# Mutating a nanobody against a DUF6794 domain-containing protein

The target was a DUF6794 domain-containing protein from Methylococcaceae.

Target sequence: MKTQGLAPQLAGLQPPTTVSAAVEQLCLILSDADKLALAAKSEDQLVDYHLSLGLAIRNAWLYTPENQLLQDCGVRHPDDASAVIIHALWKNL

Starting nanobody, numbered sequentially along the chain: EVQLVESGGGLVQAGGSLRLSCAASGSNFSTSGVGWYRQAPGKQRVVVASISSGGSTGYSNSVKGRFTISRDNAKNTVYLQMNSLKPEDTAVYYCWLIGEHFHTYWGQGTQVTVSS

Predicted structure:
């Protein structure tokens, strides 16, 4: 039995093209415990997810040229886009 | 200590049906996202279906309308009902579970072979 991050599970569904669709897919996949832990964070703590959830989001959805999801986030770089998506998820929880 | 055991695979003619089961142990199944992915020889794995702890479902375009994912939390089991099977559905099917700290787990897989 092996463990690994979320990216393969995220990449296998229909890739989201909007921030709201990305949030919906994350809510579908994440455990209740991880959603609860994220909901308990303050806004300035969301950066703590950059190398965990953020990395999975980037690897699954954001490293393609002319990326529609990246455009919907309104930023130029996948690092900033994953932060936009995590912030949106946090507000929705 | 999380263990996932798939069953229900086999050989079936195109147009036929199979139901896959995946029994989970050593986890908080009822609070976890679970689903199925498949991998055909020489191809990348692709996620087929997901179901949240609350019962919300998602499907890839290639199976939407033909496959149905469901869960039975009392039995710690996730199911994949596969109808209208096509040769393109031939693959090893693995269930997966998303636990705490973004950890993922998967089983050893069950072979599905769809003949024309």
């Amino acid at each position: 039995m092996k463990t690994q991050g979320l990216a393969p599970q995220l990449a296998g569904l229909q890739p989201p093209t909007t921030v709201s669709a990305a949030v919906e897919q994350l809510c579908l996949i994440l455990s209740d415990a991880d959603k609860l832990a994220l909901a308990a964070k303050s806004e300035d703590q969301l950066v703590d997810y950059h190398l965990s959830l953020g990395l999975a989001i980037r690897n699954a959805w954001l490293y393609t040229p002319e990326n529609q999801l990246l455009q919907d986030c309104g930023v130029r770089h996948p690092d900033d886009a994953s932060a936009v998506i995590i912030h949106a998820l946090w507000k929705n929880l | 200590e999380v263990q996932l055991v798939e069953s229900g695979g086999g050989l079936v003619q195109a147009g036929g049906s199979l139901r896959l089961s995946c029994a989970a142990s050593g986890s908080n199944f009822s609070t976890s996202g679970v689903g199925w992915y498949r991998q055909a020889p020489g191809k990348q794995r692709v996620v087929v279906a997901s179901i949240s702890s609350g019962g919300s479902t998602g499907y890839s375009n290639s199976v939407k309308g033909r496959f149905t994912i469901s869960r039975d939390n009392a039995k710690n089991t996730v199911y994949l009902q596969m109808n209208s099977l096509k040769p393109e559905d031939t693959a090893v099917y693995y269930c997966w579970l998303i636990g705490e700290h973004f950890h993922t787990y998967w089983g050893q897989g069950t072979q599905v072979t769809v003949s024309s």

All structures and binding outcomes described here came from computation, and none was measured experimentally.

## Round 1: methionine in place of Gly99

The backbone of binder Gly99, in CDR3, formed a hydrogen bond with target Ser31. In the model, methionine appeared to have no real effect on binding. The bond disappeared and the new residue only grazed target Ser31 and Asp34, suggesting that this bond was dispensable. The starting sequence remained the working design.

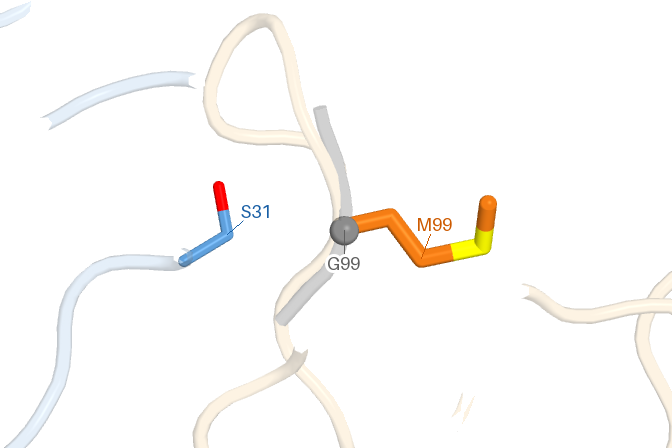
Methionine in place of binder Gly99 beside target Ser31, with old side chains gray, new ones orange and target residues blue throughout the close-ups. The close-ups each come from a single predicted structure, whose polar contacts are dashed; only those that persist from model to model count as bonds in the text.

## Round 2: serine in place of Thr104

Binder Thr104, in CDR3, hydrogen-bonded to the backbone of target Gln4 and lay against target Leu6 and Gln9. In this binder, serine left predicted binding about the same. It bonded instead to the backbone of target Thr3 and Gly5, while its neighbors picked up contacts with target Met1 and Lys2. These gains may have offset the lost packing. Threonine was retained.

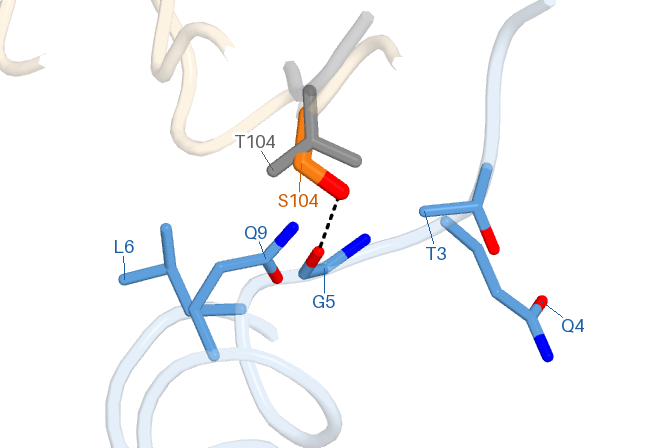
Serine in place of binder Thr104, with target Thr3, Gln4, Gly5, Leu6 and Gln9.

## Round 3: lysine in place of Glu100

Binder Glu100, in CDR3, rested on target Ala33. For the lysine variant, predicted affinity fell sharply relative to the working design. No reliable bound arrangement emerged, and the mutation was dropped. The single contact did not explain the loss, nor did simple electrostatics, since target Asp32 and Asp34 might have been expected to welcome a positive charge.

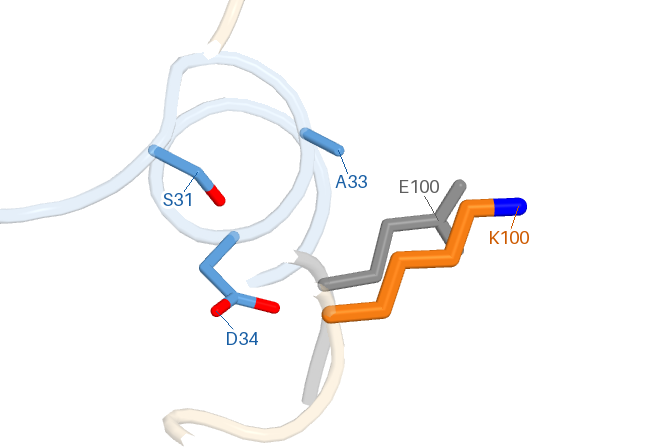
Lysine in place of binder Glu100, with target Ser31, Ala33 and Asp34.

## Round 4: valine in place of Thr31

Binder Thr31, in CDR1, touched target Asp32 and shared a backbone-to-backbone hydrogen bond with it. The valine variant was expected to bind less tightly than the working design. Its placement on the target was uncertain. Valine resembles threonine in shape but has a methyl instead of the hydroxyl, which probably suited the charged aspartate less well. Threonine stayed.

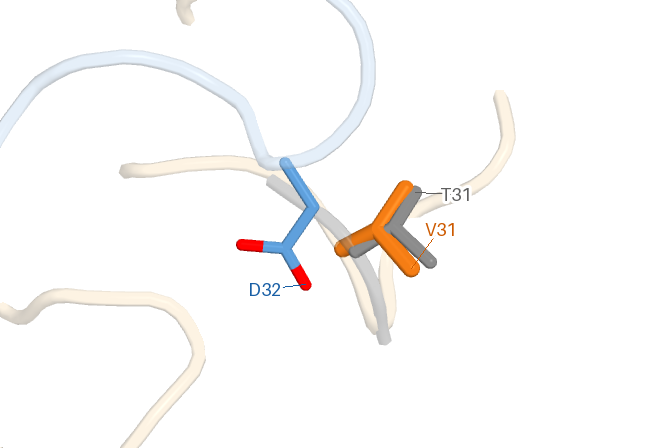
Valine in place of binder Thr31, with target Asp32.

## Round 5: glycine in place of Tyr105

Binder Tyr105, at the end of CDR3, lay against target Met1. By prediction, the glycine variant was likely to bind far less avidly than the working design. It could not be positioned with confidence and was discarded. Removing the ring and loosening the backbone may have unsettled the stretch that ran alongside the target's N-terminal strand.

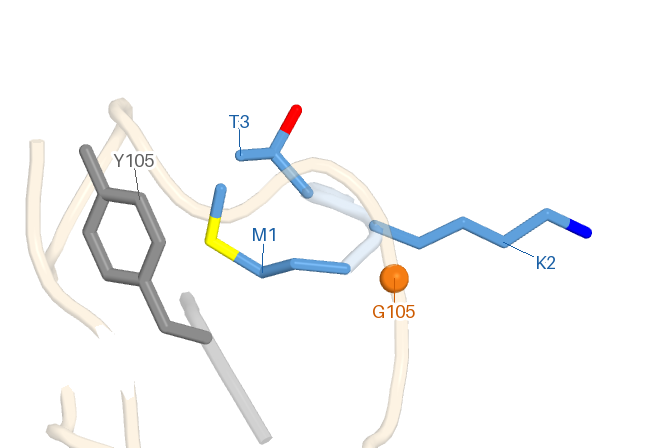
Glycine in place of binder Tyr105, overlaid on the earlier design's pose, with target Met1, Lys2 and Thr3.

## Round 6: isoleucine in place of Phe102

Binder Phe102, in CDR3, nestled among target Leu6, Leu30, Asp34, Tyr49, Ser52 and Leu53, and its backbone hydrogen-bonded to that aspartate. Isoleucine amounted to a large predicted setback. The model offered no dependable complex, and phenylalanine was kept. Hydrophobicity alone was apparently insufficient, perhaps because a shorter, branched side chain could not fill this largely nonpolar pocket as a flat ring did.

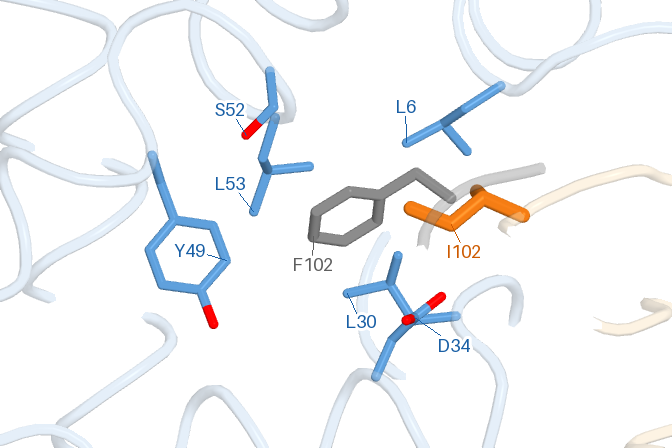
Isoleucine in place of binder Phe102, with target Leu6, Leu30, Asp34, Tyr49, Ser52 and Leu53.

## Round 7: valine in place of Ile98

Binder Ile98, in CDR3, made contact with target Leu6, Gln9 and Ile29. Valine appeared to improve modelled binding and entered the working design. Of those partners it kept only Leu6, so added packing at this position could not account for the gain. A slightly smaller hydrophobic side chain may have let the loop settle more comfortably.

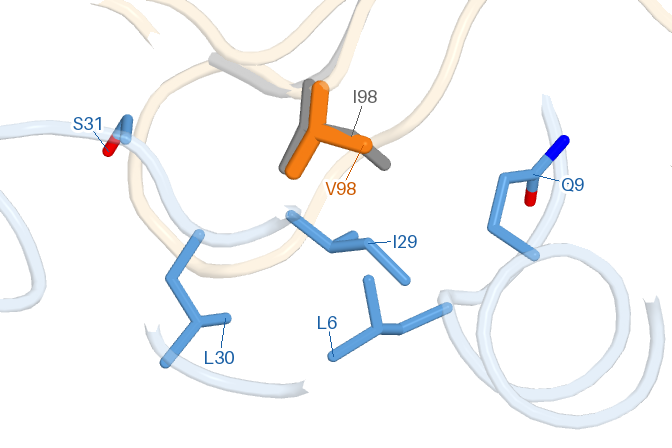
Valine in place of binder Ile98, with target Leu6, Gln9, Ile29, Leu30 and Ser31.

## Round 8: lysine in place of Glu100, alongside Val98

Binder Glu100 still leaned on target Ala33 when lysine was tried in the updated working design. In this binder, the mutation greatly reduced predicted binding. Again no trustworthy pose was found, and glutamate stayed. The result held with either residue at binder position 98, although its cause remained unclear.

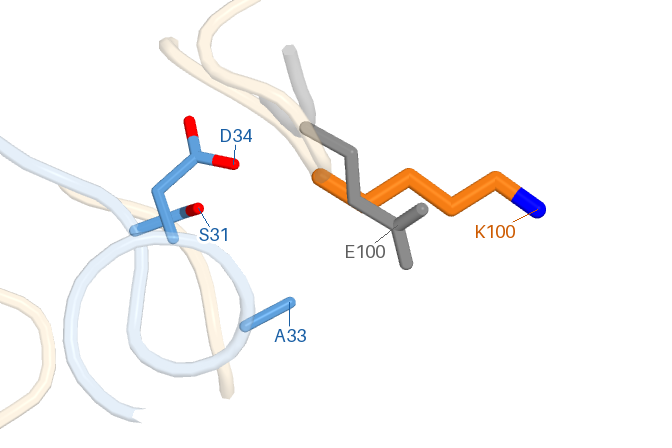
Lysine in place of binder Glu100, overlaid on the earlier design's pose, with target Ser31, Ala33 and Asp34.

## Round 9: glutamate in place of Phe102

Binder Phe102 still occupied the pocket lined by target Leu6, Leu30, Asp34, Tyr49, Ser52 and Leu53. For the glutamate variant, computed affinity fell steeply. Its binding mode was unresolved, and it was set aside. Like isoleucine, glutamate lacked the ring, and it would also have put a negative charge among leucines and near target Asp34.

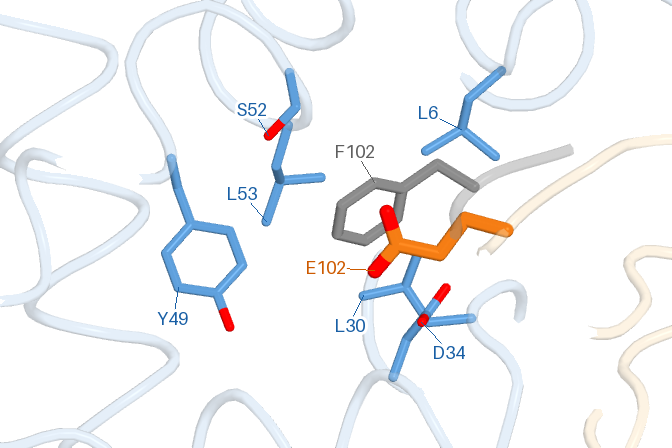
Glutamate in place of binder Phe102, overlaid on the earlier design's pose, with target Leu6, Leu30, Asp34, Tyr49, Ser52 and Leu53.

## Round 10: histidine in place of Thr104

In the working design, binder Thr104 now hydrogen-bonded to the backbone of target Gln4 and Gly5 and touched target Leu6 and Gln9. The histidine variant was predicted to bind less tightly. It formed hydrogen bonds with target Thr3 and Gln9 but lost the Gln4, Gly5 and Leu6 contacts. Because serine had tolerated a similar shift toward Thr3, the rigid polar ring may itself have been the poor fit. It was not adopted.

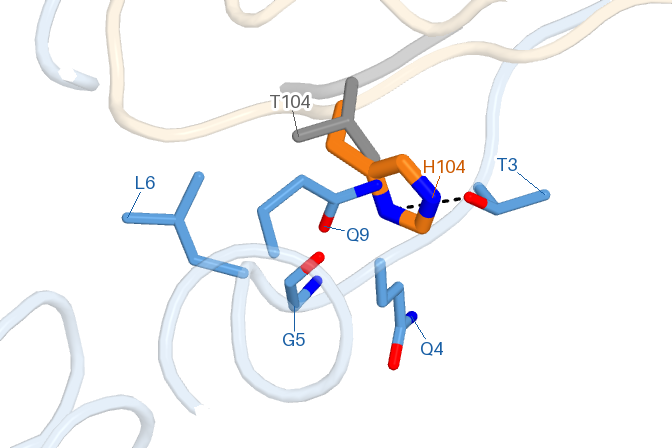
Histidine in place of binder Thr104, with target Thr3, Gln4, Gly5, Leu6 and Gln9.

## Round 11: leucine in place of Gly33

Binder Gly33, in CDR1, only skimmed target Leu28, Ile29, Leu30 and Ser31. The leucine variant was likely, on the modelling, to bind much less avidly than the working design. No convincing complex was obtained, and glycine remained. Despite the hydrophobic surroundings, there was probably too little room for a bulky side chain.

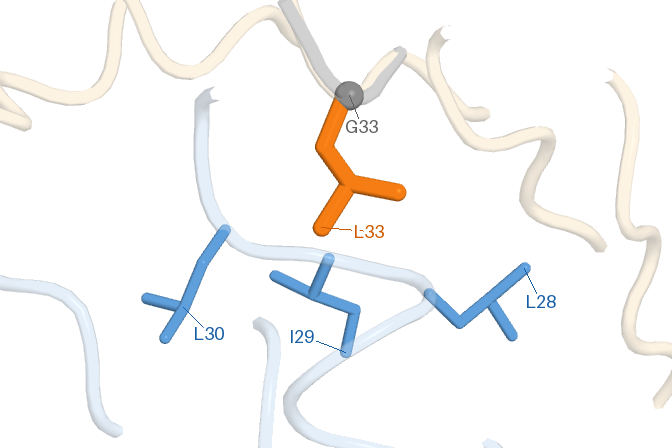
Leucine in place of binder Gly33, overlaid on the earlier design's pose, with target Leu28, Ile29 and Leu30.

## Round 12: aspartate in place of Gly58

Binder Gly58, in CDR2, had only marginal contact with target Leu13 and Leu28. Aspartate was a computed setback and was not carried forward. It did pack against target Leu13, but holding a carboxylate against a leucine likely cost favorable interactions with water without supplying a polar partner.

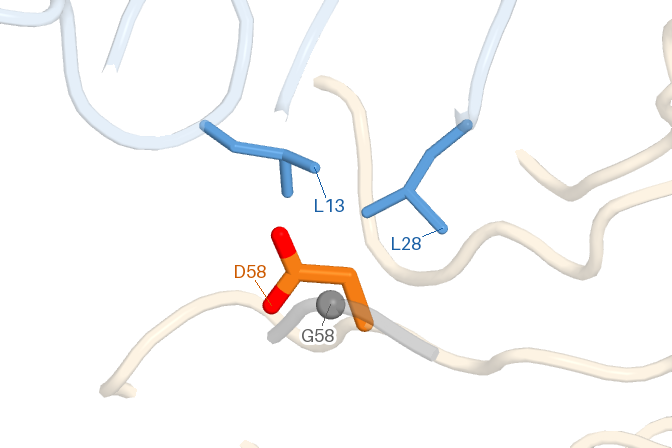
Aspartate in place of binder Gly58, with target Leu13 and Leu28.

## Round 13: glutamate in place of Ser53

Binder Ser53, in CDR2, formed a hydrogen bond with target Asp32. Glutamate appeared to impair predicted binding severely. The variant had no well-defined position on the target, and serine was kept. Exchanging a small hydrogen-bond donor for a longer acid plausibly turned an attraction to the aspartate into repulsion.

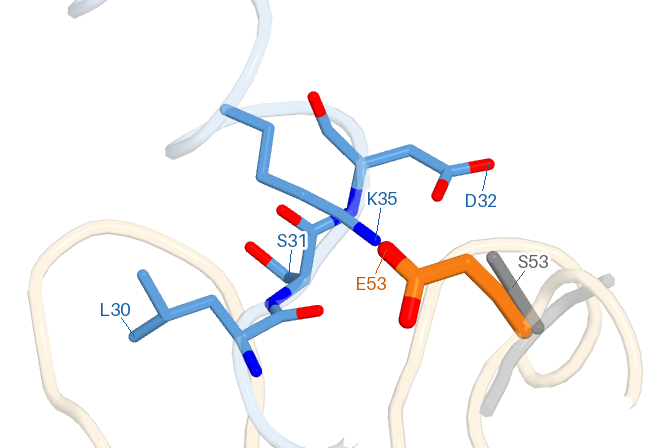
Glutamate in place of binder Ser53, overlaid on the earlier design's pose, with target Leu30, Ser31, Asp32 and Lys35.

## Round 14: leucine in place of Thr104

Binder Thr104 still bonded to the backbone of target Gln4 and Gly5 and sat against target Leu6 and Gln9. In this binder, leucine boosted predicted binding, and it joined Val98 in the working design. Leucine packed against target Gln4 and Gln9, while its backbone bonded to target Thr3 and Gln4. Elsewhere, binder Arg45 reached target Pro8, binder Val47 gained a backbone hydrogen bond with target Gly12, and binder Trp96 met target Ile29. A flexible nonpolar side chain may have fitted along the glutamines better than serine, threonine or histidine, helping the wider interface close.

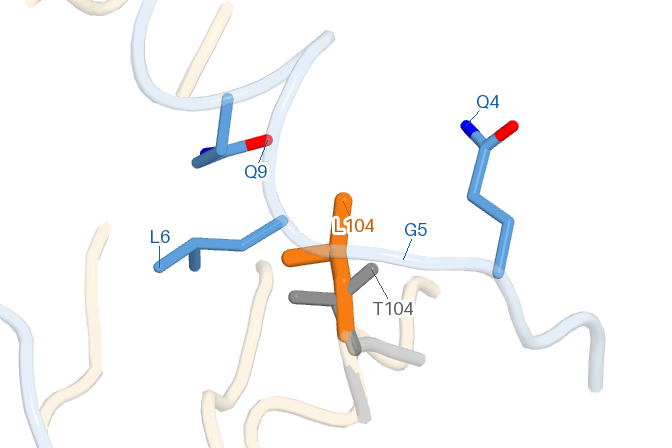
Leucine in place of binder Thr104, with target Gln4, Gly5, Leu6 and Gln9.

## Round 15: isoleucine in place of Ser56

Binder Ser56, in CDR2, just brushed target Leu28. For the isoleucine variant, expected affinity fell below that of the working design. Isoleucine packed onto that leucine, but the newly gained contacts of binder Val47 with target Gly12 and binder Trp96 with target Ile29 were lost. The extra bulk may have nudged the binder out of its closer fit, and serine was retained.

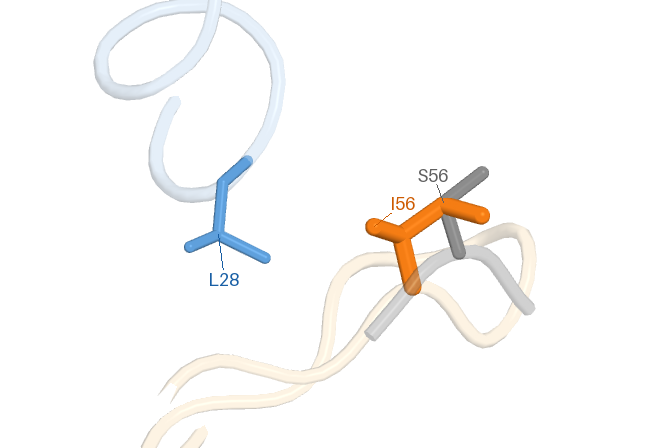
Isoleucine in place of binder Ser56, with target Leu28.

## Round 16: alanine in place of Gly99

Binder Gly99 still made its backbone hydrogen bond to target Ser31. The alanine variant was expected to bind more tightly than the working design, and it was adopted. Like methionine earlier, alanine gave up that bond and only grazed target Ser31 and Asp34.

Nearby, binder Phe102 gained a backbone bond with target Gly5, and binder His103 touched target Gln4. The backbone pairing of binder Leu104 moved from target Gln4 to Thr3, while binder Tyr105 and Trp106 let go of target Thr3 and Gln4, respectively. A small side chain may have steadied the loop in this shifted alignment. Methionine had been tried before Val98 and Leu104 were present, so size alone could not be credited for the difference.

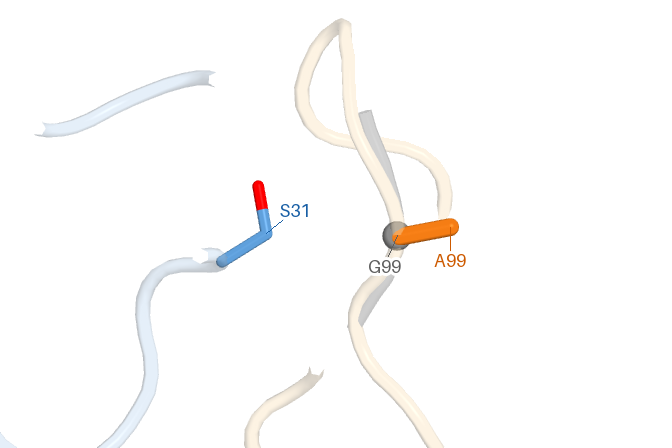
Alanine in place of binder Gly99, with target Ser31.

## The resulting design

The best design overall carried Val98, Ala99 and Leu104, all in CDR3. It was predicted to bind far better than the starting nanobody, and its modelled interface was confident.

Final sequence: EVQLVESGGGLVQAGGSLRLSCAASGSNFSTSGVGWYRQAPGKQRVVVASISSGGSTGYSNSVKGRFTISRDNAKNTVYLQMNSLKPEDTAVYYCWLVAEHFHLYWGQGTQVTVSS

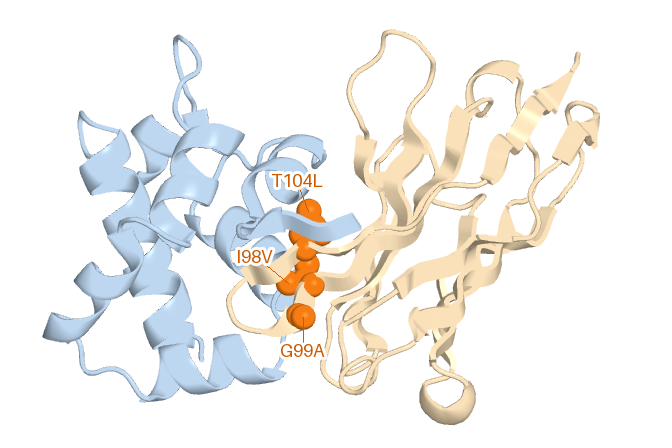
The whole final complex, with the target pale blue, the binder pale orange and the side chains differing from the start shown as orange spheres.

## What the predictions favored for this target

The predictions favored an interface centered on CDR3, with the aromatic ring of binder Phe102 in the pocket around target Leu6, Leu30, Tyr49 and Leu53. Binder residues 102 to 106 followed the target's N-terminus, making backbone hydrogen bonds to Met1, Thr3 and Gly5. Modest nonpolar side chains suited this loop: valine at 98 against target Leu6 and Ile29, alanine at 99, and leucine at 104 against target Thr3 and Gln9. Tyr105 and Glu100 of the binder were best left in place, the latter for unexplained reasons.

Beside target Asp32, the models preferred the small hydroxyl-bearing binder residues Thr31 and Ser53. Binder Arg45, Val47, Ser50, Ser52, Asn61 and Trp96 added contacts around target residues 8 to 14, Leu28 and Ile29, but were never varied.

The predictions argued against bulk at binder positions 33 and 56, acids at 53, 58 and 102, isoleucine at 102, valine at 31, lysine at 100, histidine at 104 and glycine at 105. A new local contact was not enough to raise predicted affinity, which seemed to depend more on how closely the whole binder could settle against the target.